# Nanobody substitutions against a tRNA ligase phosphodiesterase domain

The target is a tRNA ligase phosphodiesterase domain-containing protein, or possibly one domain of it.

Target sequence: MQPSTSKGILWGVIQSPLTIPKRYPYGTPHHITLQFGVEREDWKHLEGVEFQASTLYEAWNSKIQAMTVRIPPSIPCQIKTPHISISWRDGVKPYESNLMLASEFDSQIIVSAYKFKIEFLEWIA

Starting nanobody binder: DVQLVESGGGLVQPGGSLRLSCAASESIIGTNDMAWYRQGPGEQRELVAVILIDGRAIYADSVKGRFTISRDNAKNMVYLLMSNLRPEDTAVYYCNRLDDGPWGQGTQVTVSS

A model of the two together, with the target as the first chain:
């Protein structure tokens, strides 16, 4: 019998209020994804670590709005363009921010600092 | 160790233009998001322009329509073309990978009549 293993997402959960106005009716800004589809045991040592990070620019298209963030070098992140999903239209999923950031979007520089706490979201098997 | 050298600053009258250049000691310009920052007297360093790896440029509202960031990957150079300069643009200008140190010496831009 294999030992129990947990796959999921290592993420930084927002600890301070976000003040950027929403462009779309849905969405509650919650986190920055740091590691996606990973084993909890490999990353357990980071759970509870707090860090501060600065936004760089807002990005949006016709469906979704996100804020990109610079992750401190001491925080391991596999995501090429780390971001917070801010708001979206009905039926849009927040992971679509990754698709937007890899394609065309409108943008503006907005620099602000927010606090985050590393947590692990286990996927339900 | 990457070194970044800014140049092209100077004294210019309001409404004038300048072209800043950023040379890198290693071939990093085409493989990184690059940015220009500025630091005015008594102010914190602020991000003014970004050029993404895919070539898309992003600007602060205070410079949008007046500044143009570009790069030449073959020459490993980043540029900032500044037009219609204002006294408020007076600052030391720095380039870097997006929000990544260490910093170069910068290049002084002074806009004064």

Numbering runs sequentially along each chain rather than following an antibody scheme. The site spans target strands carrying L56, Y57, R70 and S107 to I109, with nearby loops carrying I71, K80, P82 and F105. At the start, the binder's CDR2 and framework lie against target Y57 and the stretch from F105 to V111, while its CDR3 meets target L56 and R70.

All structures and binding effects here are computed, not measured.

## Trial 1: I58M+Y59Q+D99Q

Problem: Is my colleague right that I58M+Y59Q+D99Q is predicted to bind more poorly than the starting design?

Solution: No, predicted binding is comparable. In CDR2, M58 keeps isoleucine's contacts with target Y57 and S107 and trades Q108 for I109, while position 59 stays peripheral. In CDR3, Q99 only brushes target R70, where aspartate rested, but binder R97 gains a backbone hydrogen bond to it. Gains and losses may cancel. The starting design stays.

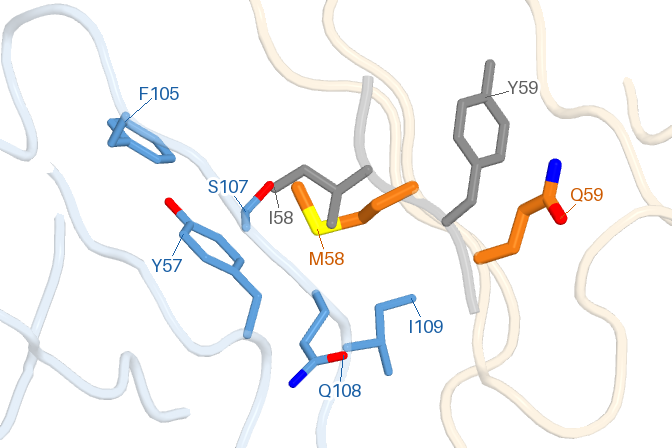
I58M+Y59Q near target Y57, S107 and I109, with old side chains gray, new ones orange and target residues blue. These views use one predicted model apiece and draw its polar contacts as dashes; the text counts only contacts that most of the models share.

## Trial 2: R56K+Y59L+D99Y

Problem: Would R56K+Y59L+D99Y be expected to bind less well than the starting design?

Solution: No, better binding is predicted. K56 in CDR2 preserves arginine's contact with target F105 and the hydrogen bond to its backbone, and L59 hardly reaches the target. Position 99 leaves target R70 for L56 and P82, nonpolar partners suited to an aromatic ring. That may help, but no substitution is isolated. All three carry forward.

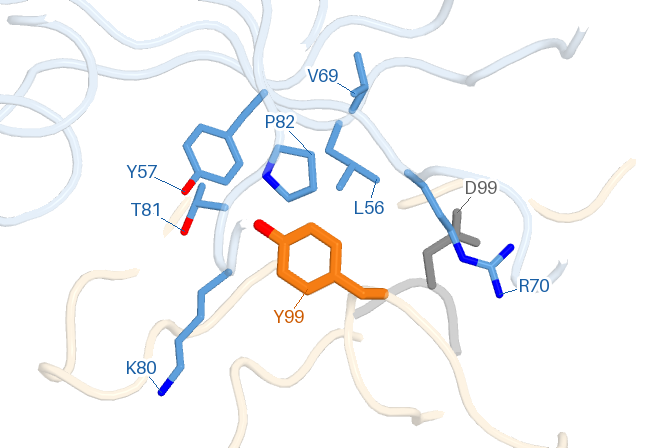
D99Y near target L56, R70 and P82, with the old binder laid onto the new pose.

## Trial 3: I58V

Problem: Is I58V predicted to outperform the best design so far at binding?

Solution: No, it is predicted to underperform badly, with no reliable placement on the target. Binder I58 lies against target Y57, S107, Q108 and I109. Valine is one carbon shorter and probably cannot fill that space. I58 stays.

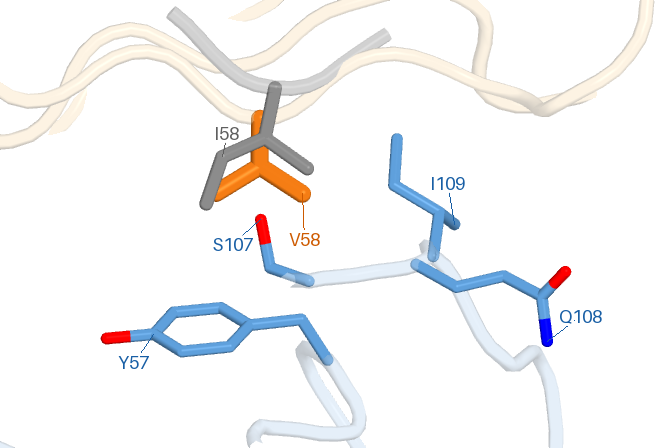
I58V beside target Y57, S107, Q108 and I109.

## Trial 4: I58T

Problem: Is the binder expected to bind better with I58T?

Solution: No, predicted binding is far worse, and the complex is again uncertain. Threonine is branched like isoleucine, but shorter and polar, which likely suits the patch between target Y57 and I109 poorly. I58 is kept.

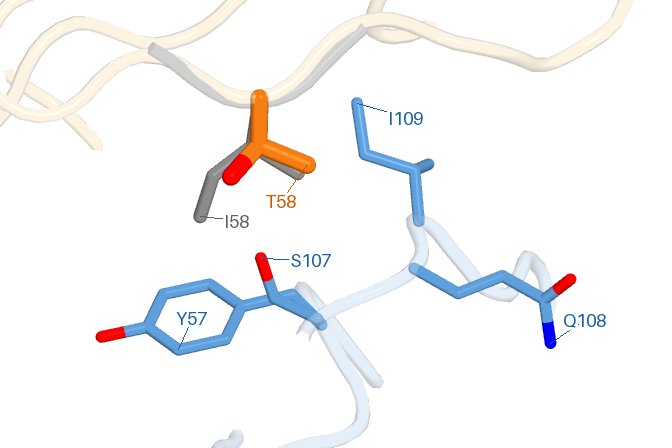
I58T laid onto the earlier design's pose, near target Y57, S107, Q108 and I109.

## Trial 5: Y99P

Problem: State how Y99P alters the predicted interaction with the target.

Solution: The predicted interaction is enhanced. Proline gives up tyrosine's contact with target L56, keeps P82 and adds a backbone hydrogen bond to R70. Binder N96 and the backbone of G101 also gain hydrogen bonds to that arginine. Proline restricts backbone rotation, so it may hold CDR3 in a favorable shape. Y99P carries forward.

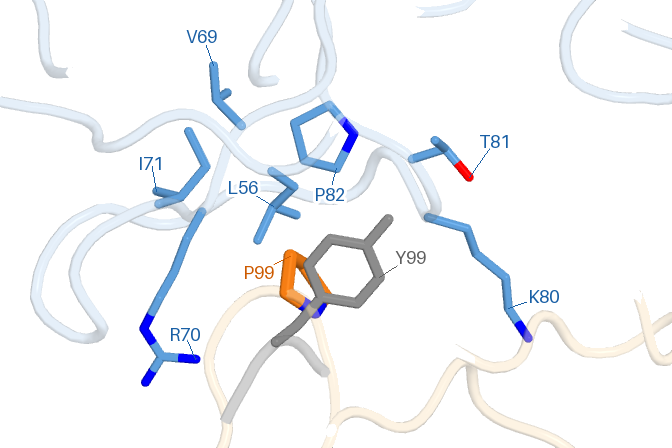
Y99P near target L56, R70 and P82.

## Trial 6: L59V

Problem: My colleague expects L59V to bind more poorly than the best design so far. Do the predictions agree?

Solution: No, predicted binding is comparable. Leucine and valine both only graze target I109, so a smaller side chain probably has little to lose here. L59 stays.

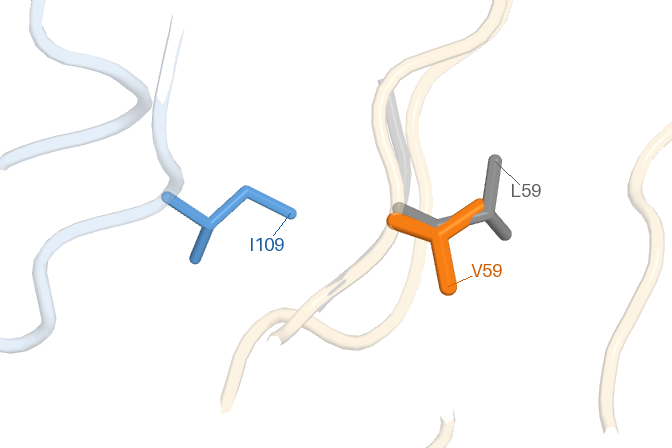
L59V beside target I109.

## Trial 7: N96D

Problem: Would weaker binding be predicted with N96D?

Solution: No, better binding is predicted. This CDR3 residue's hydrogen bond to target R70 becomes a salt bridge, plausibly a gain because aspartate adds a complementary charge with little change in shape. The backbones of binder P99 and G101 release R70, and P99 instead hydrogen bonds to the backbone of target I71. Binder D100 also meets I71, and binder V50 reaches target Y57. N96D carries forward.

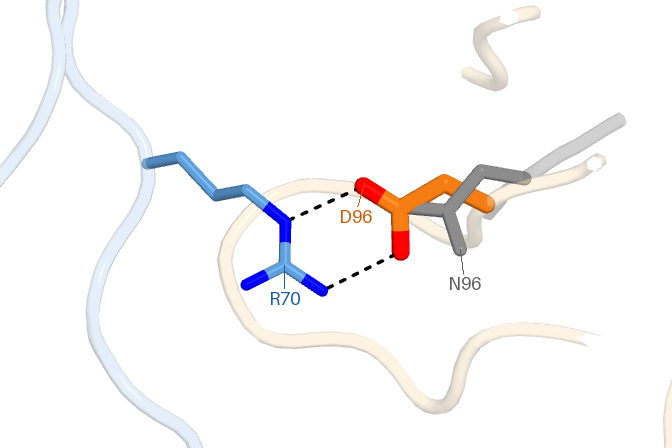
N96D beside target R70.

## Trial 8: D33G+D96N+L98F

Problem: Does D33G+D96N+L98F outperform the best design so far in predicted binding?

Solution: No, it is predicted to fall far short, without a dependable pose. The substitutions remove a CDR1 side chain that skims target Y57 and T81, neutralize the partner of target R70, and enlarge the residue against target L56. Earlier designs dock with N96, so the lost charge is unlikely to be the whole explanation. None is kept.

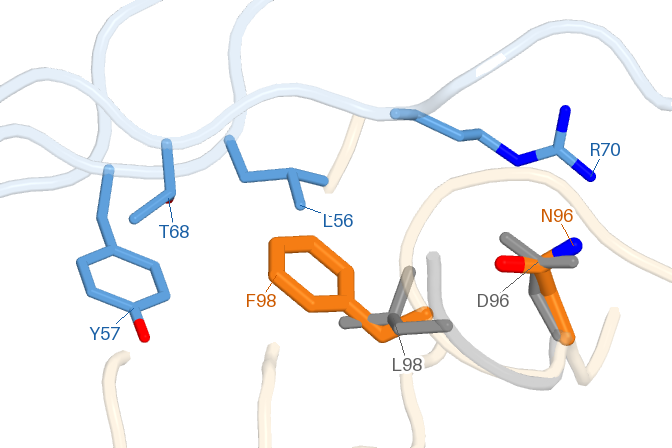
L98F+D96N laid onto the earlier design's pose, near target L56, Y57 and R70.

## Trial 9: G101S

Problem: Is binding predicted to improve with G101S?

Solution: No, it is predicted to be far worse. This CDR3 position goes from brushing target R70 to hydrogen bonding with it through the backbone, but binder D100 loses target I71. The contacts hardly explain so large a drop; the loop may need glycine's backbone freedom. G101 stays.

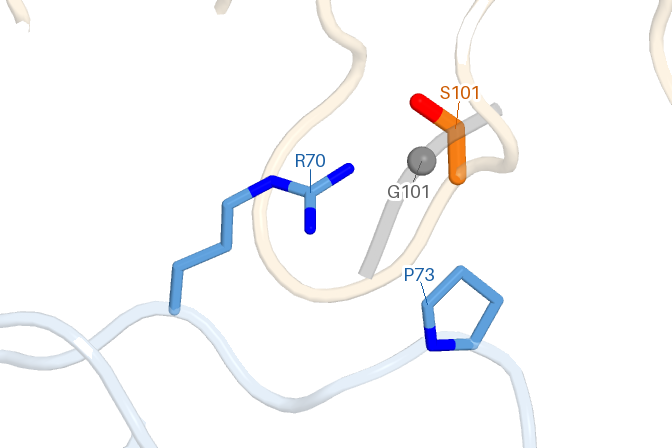
G101S near target R70 and P73.

## Trial 10: D96G

Problem: State how D96G changes the modelled interaction.

Solution: The modelled interaction is greatly diminished, and no trustworthy pose emerges. Glycine removes the salt bridge to target R70, cannot offer asparagine's side-chain hydrogen bond either, and may loosen the base of CDR3. D96 stays.

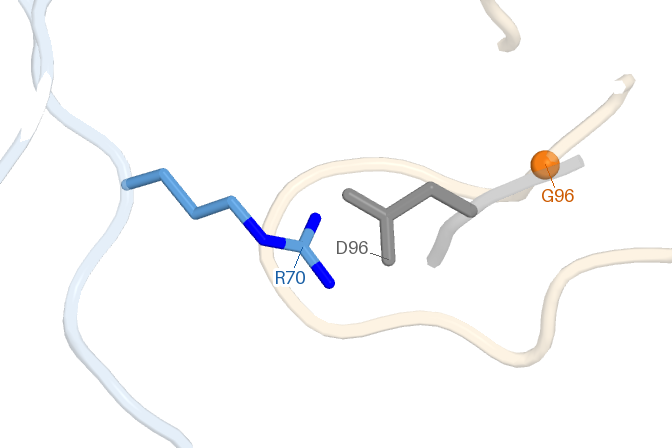
D96G beside target R70.

## Trial 11: L59I

Problem: Is it true, as my colleague thinks, that L59I is predicted to weaken binding?

Solution: No, predicted binding is comparable. Like leucine and valine, isoleucine makes only glancing contact with target I109, suggesting that side-chain shape matters little here. L59 is retained.

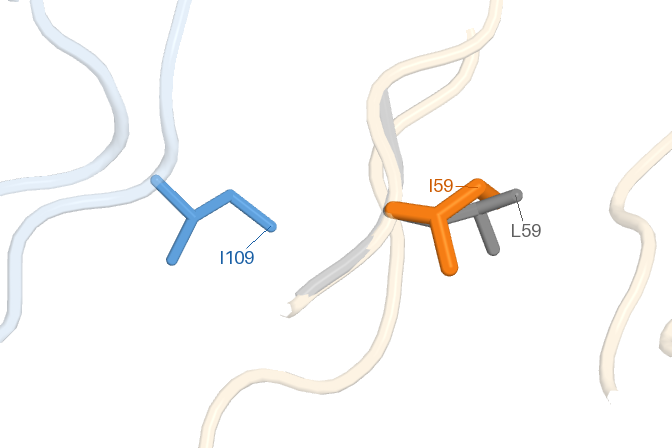
L59I beside target I109.

## Trial 12: P99A

Problem: Would P99A be expected to bind less well than the best design so far?

Solution: Yes, much weaker binding is predicted. Alanine loses proline's contact with target P82 and its backbone hydrogen bond to I71, and merely brushes R70. Binder D100 trades target I71 for a salt bridge to R70, while binder T31 and V50 lose target K80 and Y57, respectively. Such scattered losses suggest that proline organizes the wider interface. P99 stays.

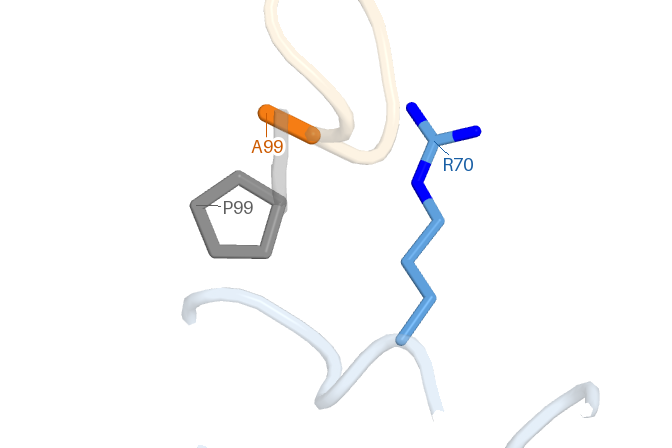
P99A near target R70, with the old binder laid onto the new pose.

## Trial 13: N32L

Problem: Is N32L expected to outperform the best design so far?

Solution: No, it underperforms in predicted binding. In CDR1, asparagine lightly touches target K80, whereas leucine finds no lasting partner, and binder G101 regains a backbone hydrogen bond to target R70. These small changes do not clearly explain the decline. N32 stays.

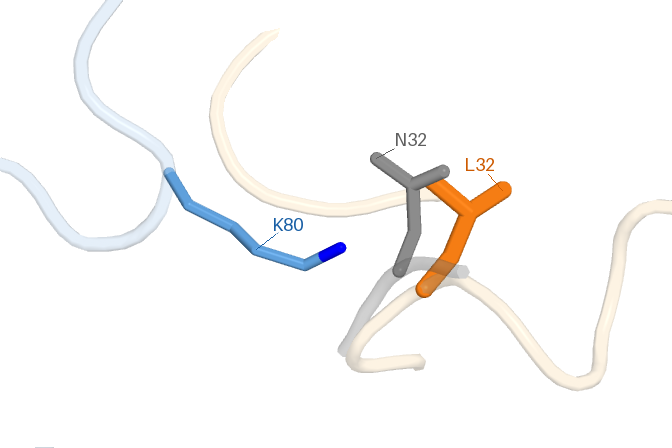
N32L near target K80.

## Trial 14: I58F

Problem: Does the binder bind better in the predictions with I58F?

Solution: No, predicted binding is far worse, with no convincing docked arrangement. Isoleucine fits against target Y57, S107 and I109, where a broad, rigid ring may be too bulky. Since smaller residues also fare badly, fit seems to matter beyond hydrophobicity. I58 stays.

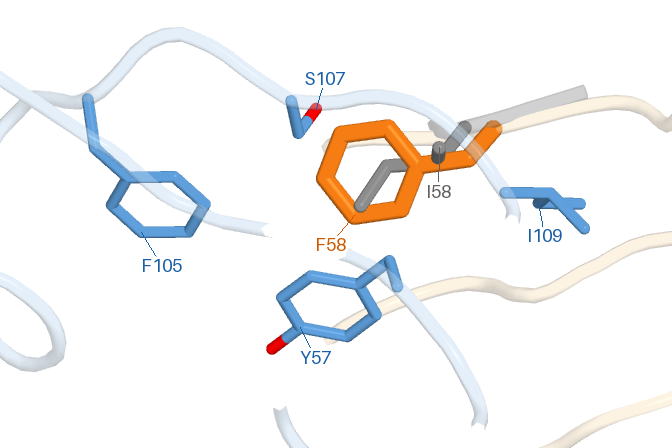
I58F near target Y57, F105, S107 and I109.

## Trial 15: K56R+I58F+G101H

Problem: State how K56R+I58F+G101H alters the computed interaction.

Solution: The computed interaction is greatly diminished. R56 still lies against target F105, but its hydrogen bond moves to the backbone of target S103. F58 keeps isoleucine's partners and adds F105. H101 gains a backbone hydrogen bond to target R70 while binder D100 loses target I71, as with G101S. Separate substitutions at 58 and 101 already fare badly, so either could contribute despite the added contacts. None carries forward.

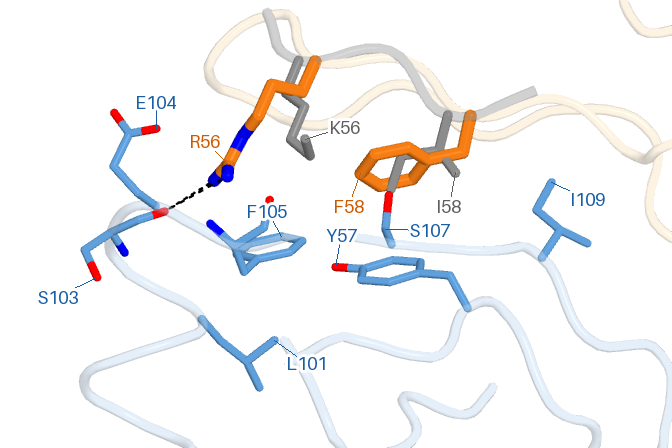
I58F+K56R near target Y57, S103, F105, S107 and I109.

## Trial 16: T31N+K56A+I58A

Problem: My colleague thinks T31N+K56A+I58A lowers predicted binding. What is your opinion?

Solution: Your colleague is right: predicted binding drops sharply, and the pose is unresolved. The alanines remove the side chains meeting target F105, Y57, S107 and I109, and T31N alters a CDR1 residue whose backbone hydrogen bonds to target K80. Shortening position 58 might suffice, given I58V, but the effects cannot be separated. None is kept.

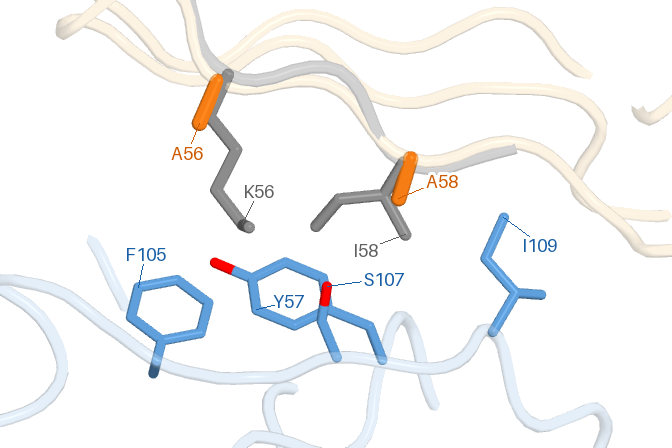
I58A+K56A laid onto the earlier design's pose, near target Y57, F105, S107 and I109.

## Trial 17: L98M

Problem: Would weaker binding be expected with L98M?

Solution: Yes, far weaker binding is predicted. Methionine rests on target L56 as leucine does, but binder T31 loses its backbone hydrogen bond to target K80. Leucine's compact branch may brace CDR3 better, though the contacts explain the size of the loss poorly. L98 stays.

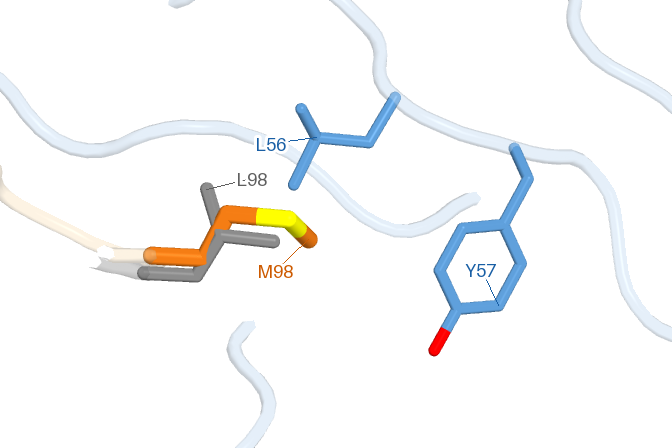
L98M near target L56 and Y57.

## Trial 18: D100N

Problem: Is D100N predicted to outperform the best design so far?

Solution: Yes, it outperforms in predicted binding. This CDR3 residue keeps its contact with target I71 and adds a hydrogen bond to the backbone of target I75. Asparagine can donate a hydrogen bond, unlike charged aspartate, and a neutral group probably sits more comfortably beside this nonpolar loop. D100N carries forward.

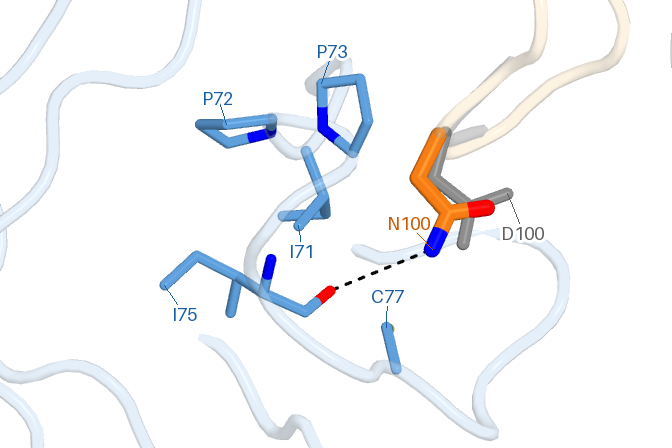
D100N near target I71, P73 and I75.

## Trial 19: P99L

Problem: Is the binder expected to bind better with P99L?

Solution: No, predicted binding is far worse, and the binder shifts. Leucine lies against target R70, giving up P82 and the backbone hydrogen bond to I71. Binder T31, L47 and V50 lose target K80, L56 and Y57, respectively. Together with P99A, this suggests that nonpolar bulk cannot replace proline's backbone constraint. P99 stays.

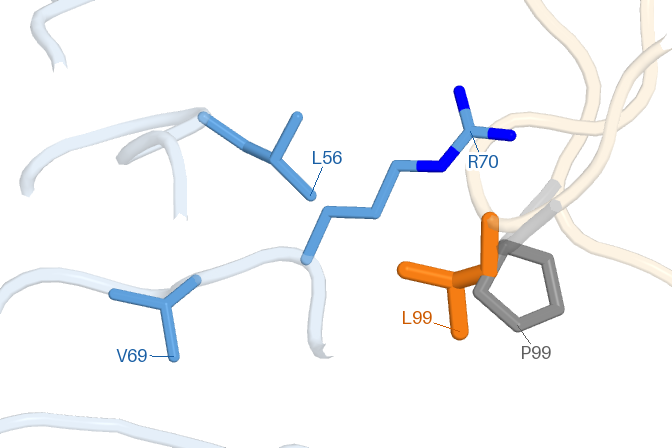
P99L near target L56, V69 and R70, with the old binder laid onto the new pose.

## What the predictions favor

The best design overall comes from trial 18 and differs from the start by R56K+Y59L+N96D+D99P+D100N. Its predicted binding is far better, and its interface is confidently modelled.

Final sequence: DVQLVESGGGLVQPGGSLRLSCAASESIIGTNDMAWYRQGPGEQRELVAVILIDGKAILADSVKGRFTISRDNAKNMVYLLMSNLRPEDTAVYYCDRLPNGPWGQGTQVTVSS

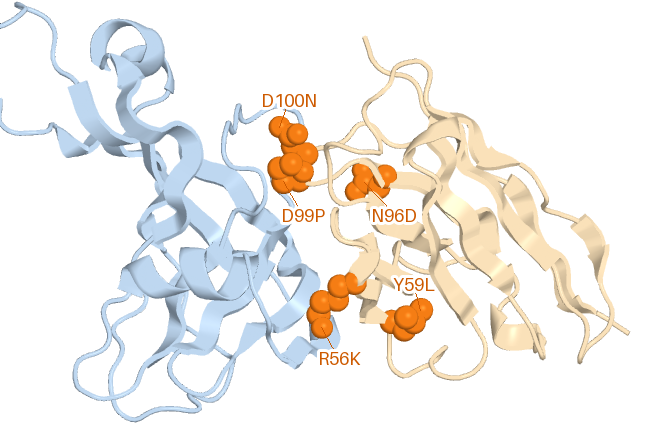
The final complex, with the target pale blue, the binder pale orange and side chains that differ from the start as orange spheres.

Against target L56, Y57, F105, S107 and I109, the predictions favor a closely fitted nonpolar surface, supplied by binder L47, V50, L52, I58 and L98. Isoleucine suits position 58, with methionine tolerated in one combination. Lysine or arginine at 56 can reach the backbone of target F105, while peripheral position 59 accepts leucine, valine or isoleucine.

In CDR3, the predictions favor aspartate at 96 to pair with target R70, proline at 99 against target P82 and the I71 backbone, asparagine at 100 to reach the target I75 backbone, and glycine at 101. Framework W103 also rests on target R70, and the backbone of binder T31 holds target K80.

They argue against short, polar or aromatic residues at 58, leucine at 32, glycine at 96, methionine at 98, and replacing P99 or G101, even when the replacement brings a new contact.